# Mutating a minibinder against a VRR-NUC domain-containing protein

The starting design was an 80-residue minibinder that lay against its target, a bacterial VRR-NUC domain-containing protein, using its third and fourth helices. All structures and binding outcomes here were computed, and none was measured in an assay.

Target sequence: MKSKKVPEKDITRSIRAYLTLRKVFHWKVFQTLGSTPGISDILGILPCRCECGRRYGRMLAIEVKTARGRLSEAQENFLRNAEEAGAVAVVARGVTDLIERGI

Starting binder: MSFEELIELLEFLAEQGRFDELVDAAEAFAEENEEDGETSFIAREFAKMFRVILEENGGRLSRSEFRIFIRFLRDFFEED

The predicted pose of the binder on its target:
């Protein structure tokens, strides 16, 4: 009997479709031996403008989780470190989580 | 309705400029497929995406935006 659960890959693909439609530069991270522990599943660059009118990029880090998925300590640390440095760090279980953050 | 019938409907609606009905079609497809969690999830996600883009574009989608939607839908439902 096949489960009706939504696998993480479907959630990741919906998020990437959304980011593509919103024209947000992004890429999926494949972890290797040299990867930072807890690195988020999707990284990107949000286009921003300062009050002076100059363009700049703000890092986007998205950790993708199923409905019941939990963050590991490494994932929590990565997201926290990114946010403390000025990035937008999001745990996303669907596109709604991005929409609510104004993305 | 089948996935291919959904795609044909979406293409017809877009060609006719009936963009608000794209959201309705995706939501109806999700409701028809509530027993299939992956199908209903994806259909609802795309309905949300359509809604956001239409609201920003004054109720319209460009041809390129629509092509992107269709490409991703096909990737979801034609992926092994």
């Amino acid at each position: 009997m096949k489960s009706k659960k939504v696998p993480e890959k479907d959630i990741t693909r919906s998020i990437r479709a959304y980011l593509t439609l919103r024209k947000v530069f992004h890429w999926k991270v494949f972890q290797t031996l040299g990867s930072t522990p807890g690195i988020s599943d999707i990284l990107g660059i949000l286009p921003c403008r300062c009050e002076c009118g100059r363009r700049y990029g703000r890092m986007l880090a998205i950790e993708v989780k199923t409905a019941r998925g939990r963050l590991s300590e490494a994932q929590e640390n990565f997201l926290r470190n990114a946010e403390e440095a000025g990035a937008v760090a999001v745990v996303a279980r669907g596109v709604t989580d991005l929409i609510e953050r104004g993305i | 309705m089948s996935f291919e019938e959904l795609i044909e409907l979406l293409e017809f609606l877009a060609e006719q400029g009936r963009f608000d009905e794209l959201v309705d079609a995706a939501e109806a497809f999700a409701e028809e497929n509530e027993e299939d969690g992956e199908t209903s999830f994806i259909a609802r996600e795309f309905a949300k995406m359509f809604r956001v883009i239409l609201e920003e574009n004054g109720g319209r989608l460009s041809r390129s935006e629509f092509r992107i939607f269709i490409r991703f839908l096909r990737d979801f439902f034609e992926e092994d």

Helix 3 followed the target helix that carries Asp10 through Arg22. Near one end, the binder's Phe41 rested on target Val6 and Ile11. In the middle, Met49 reached target Ser14, Ala17, Tyr18, Leu21 and Val95, and at the far end Glu56 formed a salt bridge with target Arg22. From helix 4, Phe72 covered target Ala17 and Thr20, while Phe76 lay against target Asp10 and Arg13. Each mutant was made from the running best, initially this design.

Mutant 1. Glu38→Gln with Phe69→Trp likely made the binder much looser than the running best. Glu38, on helix 3, had touched target Pro7 and placed its negative charge near target Asp10. The neutral glutamine stayed on Pro7 and hydrogen-bonded to Asp10, while Trp69, on helix 4, met target Leu21 as phenylalanine had. These contacts did not explain the decline, and both mutations were discarded.

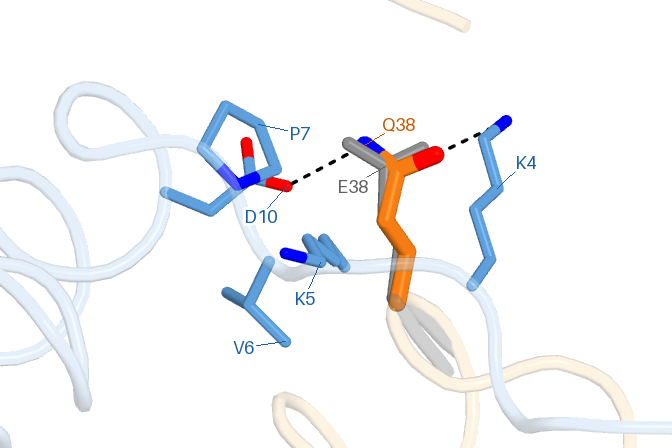
Glu38→Gln near target Pro7 and Asp10, with the old side chain in gray, the new one in orange and target residues in blue. Dashes in these pictures mark polar contacts in a single prediction; the discussion ignores those that don't recur across predictions.

Mutant 2. For the variant carrying Asp36→Asn and Phe41→Met, predicted affinity declined sharply, and no reliable bound arrangement emerged. Asp36, in a loop, had made no lasting contact, whereas Phe41 had covered target Val6 and Ile11. A flexible methionine may be a poor substitute for a flat ring on that nonpolar patch, though the two mutations were not separated. Neither was kept.

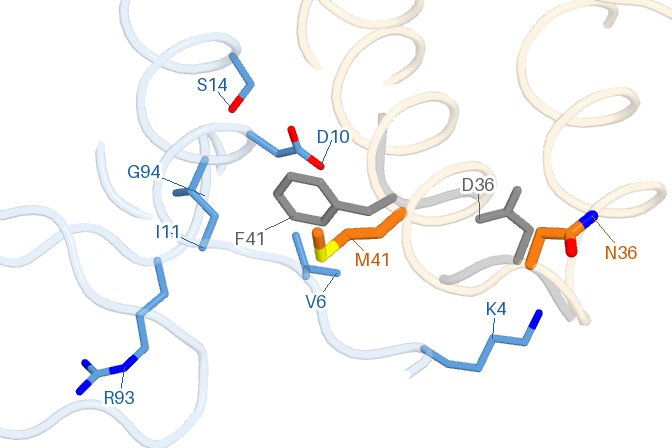
Phe41→Met and Asp36→Asn, overlaid on the earlier design's pose, with target Lys4, Val6 and Ile11.

Mutant 3. After Glu35→Phe, the binder was predicted to hold the target about as tightly as the running best did. This loop glutamate had only grazed target Lys4, and the phenylalanine merely brushed target Met1, Lys2 and Ser3. A hydrophobic ring probably gains little where it cannot be buried. Glu35 stayed.

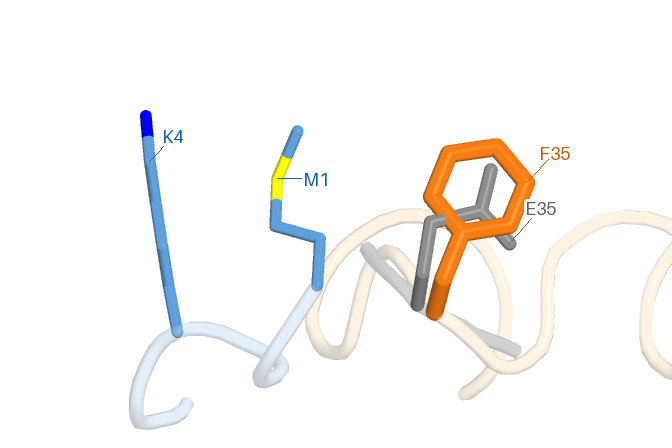
Glu35→Phe beside target Met1 and Lys4.

Mutant 4. Asp36→Gln and Ile53→Glu on the binder sent predicted binding far below the running best. Ile53, on helix 3, had sat against target Leu21 and Arg22, but the mutant could not be placed with confidence. Although glutamate might seem a good partner for arginine, putting a charge against the leucine was plausibly costly. The loop mutation may also have contributed, and both were dropped.

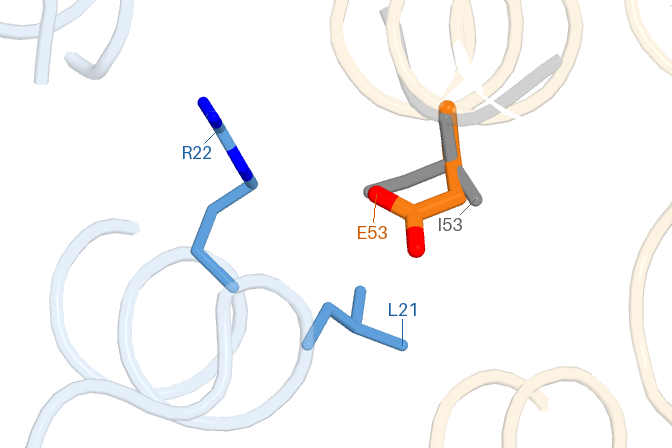
Ile53→Glu, overlaid on the earlier design's pose, with target Leu21 and Arg22.

Mutant 5. With Asp80→Glu introduced, the computed affinity held steady. The binder's last residue kept its charge and had no persistent contact with the target in either form. Elsewhere, the binder's Phe69 slipped off target Leu21 at no apparent cost. The running best was unchanged.

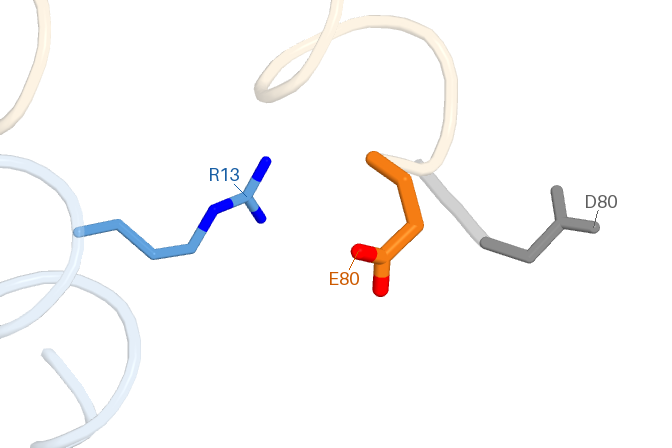
Asp80→Glu near target Arg13, with the old binder overlaid on the new pose.

Mutant 6. Met49→Leu likely made the binder far looser than the running best. Methionine had spanned the center of the site, from target Ser14 to Leu21 and across to Val95, and with leucine there was no dependable pose. Since both residues are hydrophobic, shape was the likelier problem: leucine branches where methionine continues as a slender, adaptable chain. Leucine was not adopted.

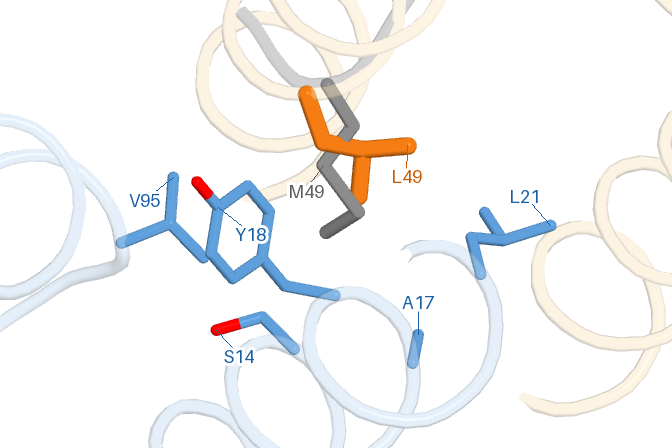
Met49→Leu among target Ser14, Ala17, Tyr18, Leu21 and Val95.

Mutant 7. For the Glu56→Ala and Glu65→Gln variant, modelled affinity dropped steeply. Alanine could not maintain the salt bridge to target Arg22 and was left without a stable contact. Glu65, on helix 4, had only skimmed target Leu21 and Lys23, and glutamine still skimmed Leu21. The lost charge pair was the more obvious suspect, though it was not tested alone. Both glutamates were retained.

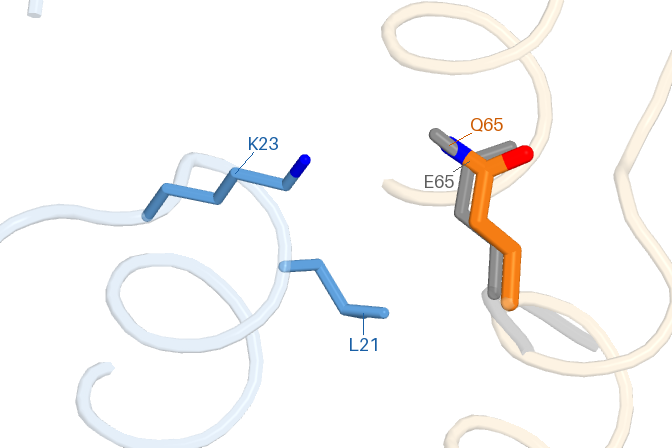
Glu65→Gln beside target Leu21 and Lys23.

Mutant 8. After Glu38→Asp and Glu65→Phe, the binder was expected to hold on much more loosely than the running best. The shorter aspartate lost its contact with target Pro7 but left a negative charge near target Asp10. Phe65 settled onto target Leu21, as did the binder's Phe72. Keeping the repulsion while giving up packing may have hurt, and the added aromatic contacts did not rescue the pair, which was set aside.

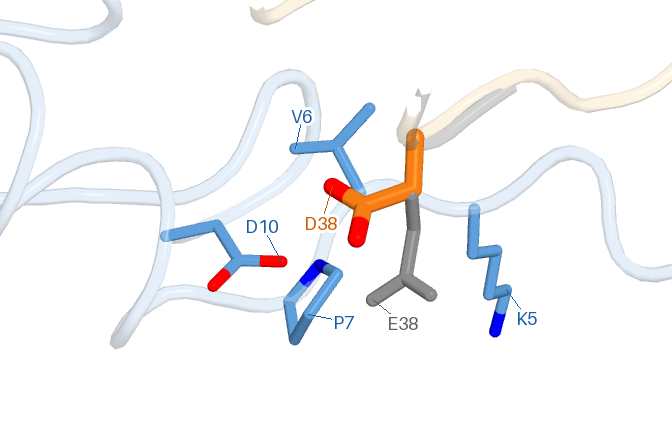
Glu38→Asp near target Pro7 and Asp10.

Mutant 9. Asp36→Glu and Asp80→Ala on the binder brought predicted binding down against the running best. Neither loop position engaged the target consistently, before or after, so the contacts offered no explanation. Neither mutation was carried forward.

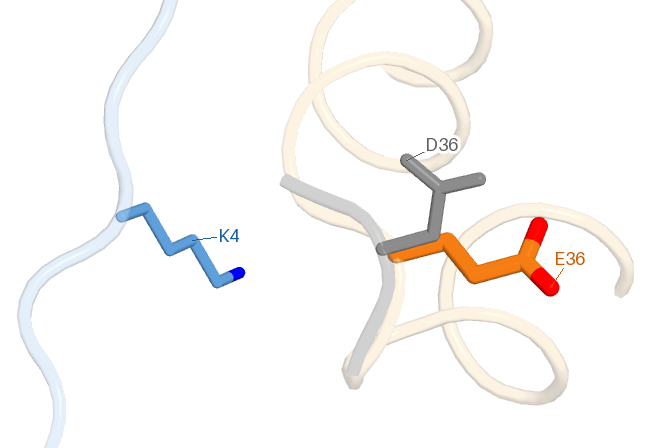
Asp36→Glu near target Lys4.

Mutant 10. With Phe41→Gln and Glu65→Val introduced, computed affinity fell a long way, and the binder's placement became uncertain. Glu65 had been marginal to the interface, while Phe41 had shielded target Val6 and Ile11. A polar amide is an unlikely match for those hydrocarbon side chains, which suggested position 41 as the main cause. The pair was rejected.

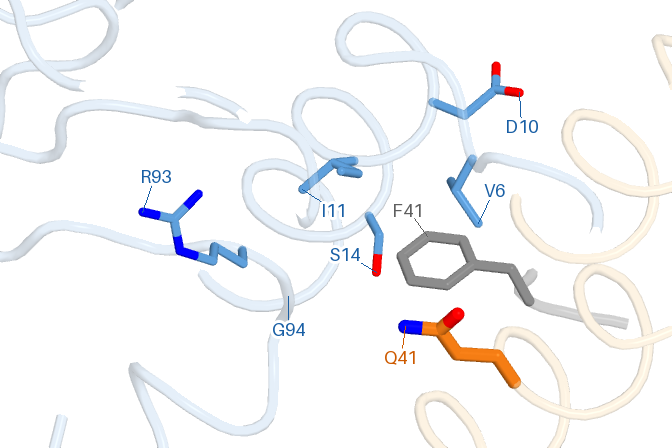
Phe41→Gln with target Val6, Asp10, Ile11 and Ser14.

Mutant 11. Phe41→Leu with Asp75→Tyr likely made the binder a great deal looser than the running best, again without a trustworthy pose. Asp75, on helix 4, had shared a backbone hydrogen bond with target Arg13. Leucine kept position 41 nonpolar but offered less surface to target Val6 and Ile11. Methionine, glutamine and leucine had now all accompanied large predicted losses, hinting that the ring mattered, although each came with a second mutation. Phe41 and Asp75 remained.

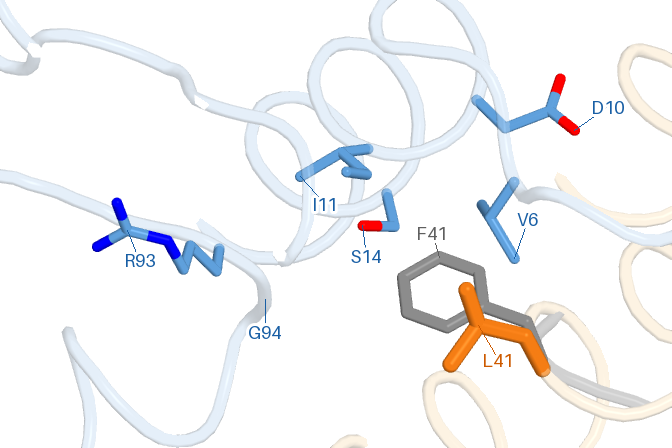
Phe41→Leu, overlaid on the earlier design's pose, with target Val6, Ile11 and Ser14.

Mutant 12. For the Glu65→Tyr and Phe72→Ile variant, predicted affinity stayed about level. Where glutamate had hardly reached, Tyr65 lay on target Leu21 and hydrogen-bonded to its backbone. Ile72 kept target Ala17 but traded Thr20 for Leu21, and the binder's Phe76 left target Asp10. Gains and losses may have cancelled, or this edge may simply be tolerant. The running best stood.

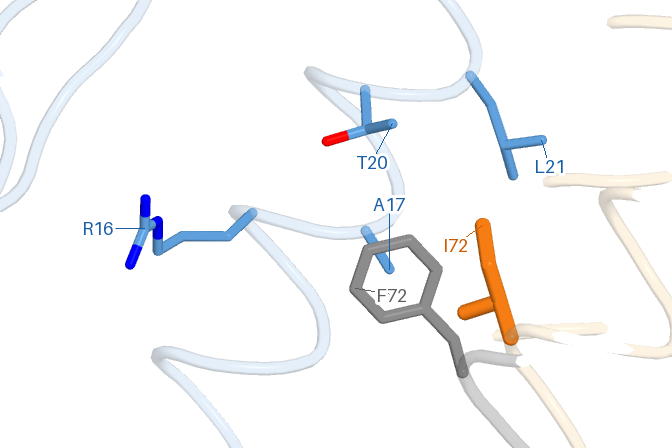
Phe72→Ile with target Ala17, Thr20 and Leu21.

Mutant 13. After Glu38→Ser and Met49→Thr, the binder was predicted to grip the target more tightly than the running best did. Serine gave up target Pro7 and replaced the repulsion with a hydrogen bond to target Asp10, which the binder's Phe41 now also touched. Threonine kept only target Tyr18 from methionine's broad footprint, perhaps being compact enough to fit where leucine had not. Relieving the charge clash plausibly helped, but Gln38 had also bonded to Asp10 in a mutant that fared badly, so neither mutation could take sole credit. Both entered the new running best.

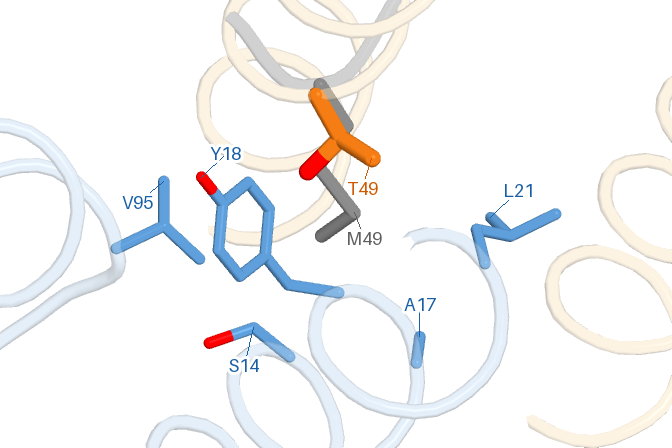
Met49→Thr among target Ser14, Ala17, Tyr18, Leu21 and Val95.

Mutant 14. Phe76→Leu on the binder raised predicted binding above the running best. The ring had lain on target Asp10 and Arg13, whereas leucine packed against Arg13 and Ala17 and gained a backbone hydrogen bond with Arg13. The binder's Thr49 and Phe72 also reached target Leu21. In exchange, its Glu45 lost a hydrogen bond to target Ser14 and contact with Gly94, and its Phe46 left Ala17. The somewhat smaller side chain may have let helix 4 seat better. Leu76 was carried forward.

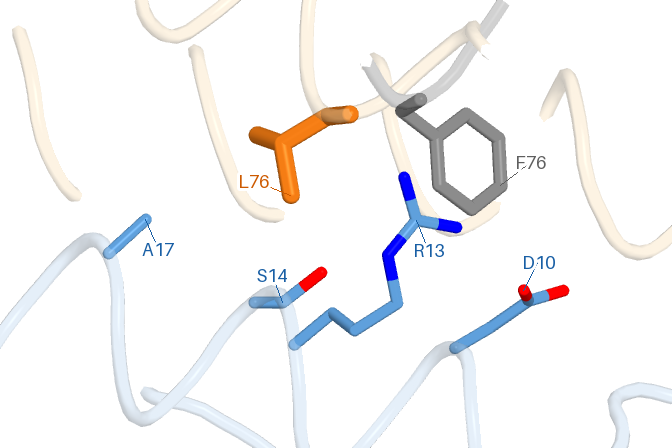
Phe76→Leu with target Asp10, Arg13, Ser14 and Ala17.

Mutant 15. With Gly37→Val and Glu56→Ala introduced, modelled affinity fell. Gly37, at the start of helix 3, had formed a backbone-to-backbone hydrogen bond with target Ser3, and valine exchanged this for contact with target Lys4 and Val6. Ala56 scarcely reached target Arg22, so the salt bridge vanished again. The binder's Thr49 also left target Leu21, while its Glu45 regained target Gly94. The new packing apparently did not repay the lost interactions, and neither mutation was kept.

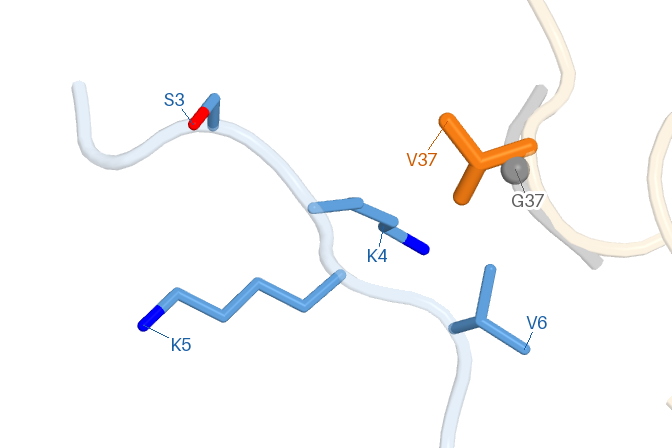
Gly37→Val beside target Ser3, Lys4, Lys5 and Val6.

Mutant 16. Phe3→Leu with Leu76→Val likely made the binder looser than the running best. Position 3, on helix 1, had no regular contact with the target in either form. Val76 still touched target Arg13 but lost Ala17 and the backbone hydrogen bond, although the binder's Ile68 gained contact with target Leu21. Valine was probably too short, though an effect of Leu3 on the binder's fold could not be excluded. Both were discarded.

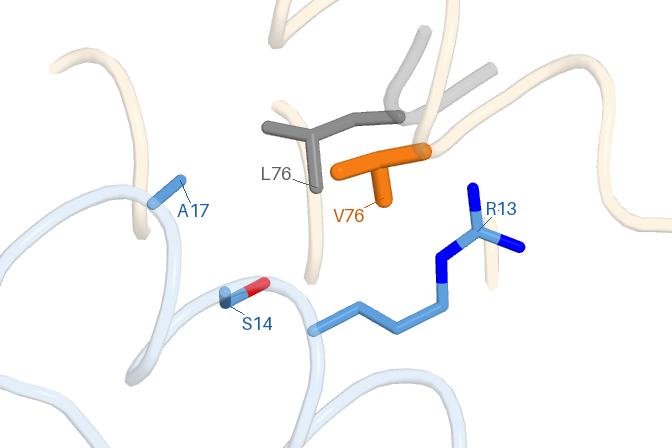
Leu76→Val with target Arg13, Ser14 and Ala17.

The best design overall was mutant 14, carrying Glu38→Ser, Met49→Thr and Phe76→Leu. It was predicted to bind far better than the start, with a confidently modelled interface.

Final binder: MSFEELIELLEFLAEQGRFDELVDAAEAFAEENEEDGSTSFIAREFAKTFRVILEENGGRLSRSEFRIFIRFLRDLFEED

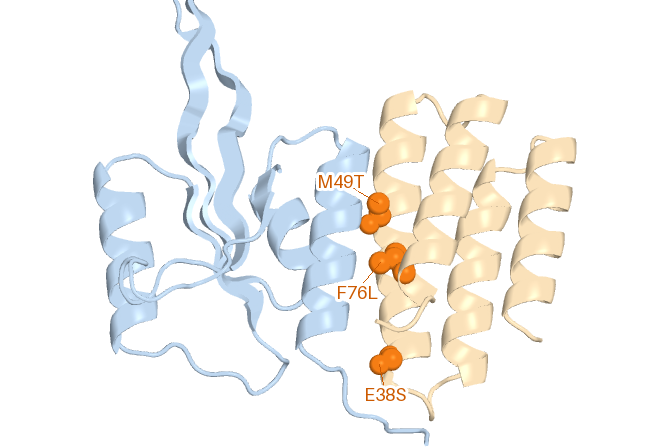
The final complex, with the target in pale blue, the binder in pale orange and side chains that differ from the start as orange spheres.

For this target, the predictions favored well-fitted nonpolar side chains on helices 3 and 4: an aromatic ring at 41 over target Val6 and Ile11, isoleucine at 53 against Leu21 and Arg22, and a mid-sized leucine at 76 against Arg13 and Ala17. As a pair, they favored a small hydrogen-bonding serine at 38 beside target Asp10 and a compact threonine at 49 on Tyr18 and Leu21.

Polar anchors framed this packing. The best design kept Gly37 bonded to the backbone of target Ser3 and Glu56 paired with target Arg22. Its Glu45 and Lys48 hydrogen-bonded to the target's Val95 backbone and Thr96, respectively, but were never varied.

The predictions argued most directly against leucine at 49. Paired mutations suggested also avoiding a non-aromatic residue at 41, a charge at 53, alanine at 56, valine at 37 or 76, and an acid facing target Asp10. Added aromatic bulk at the fringe, at 35 or 65, brought no predicted gain.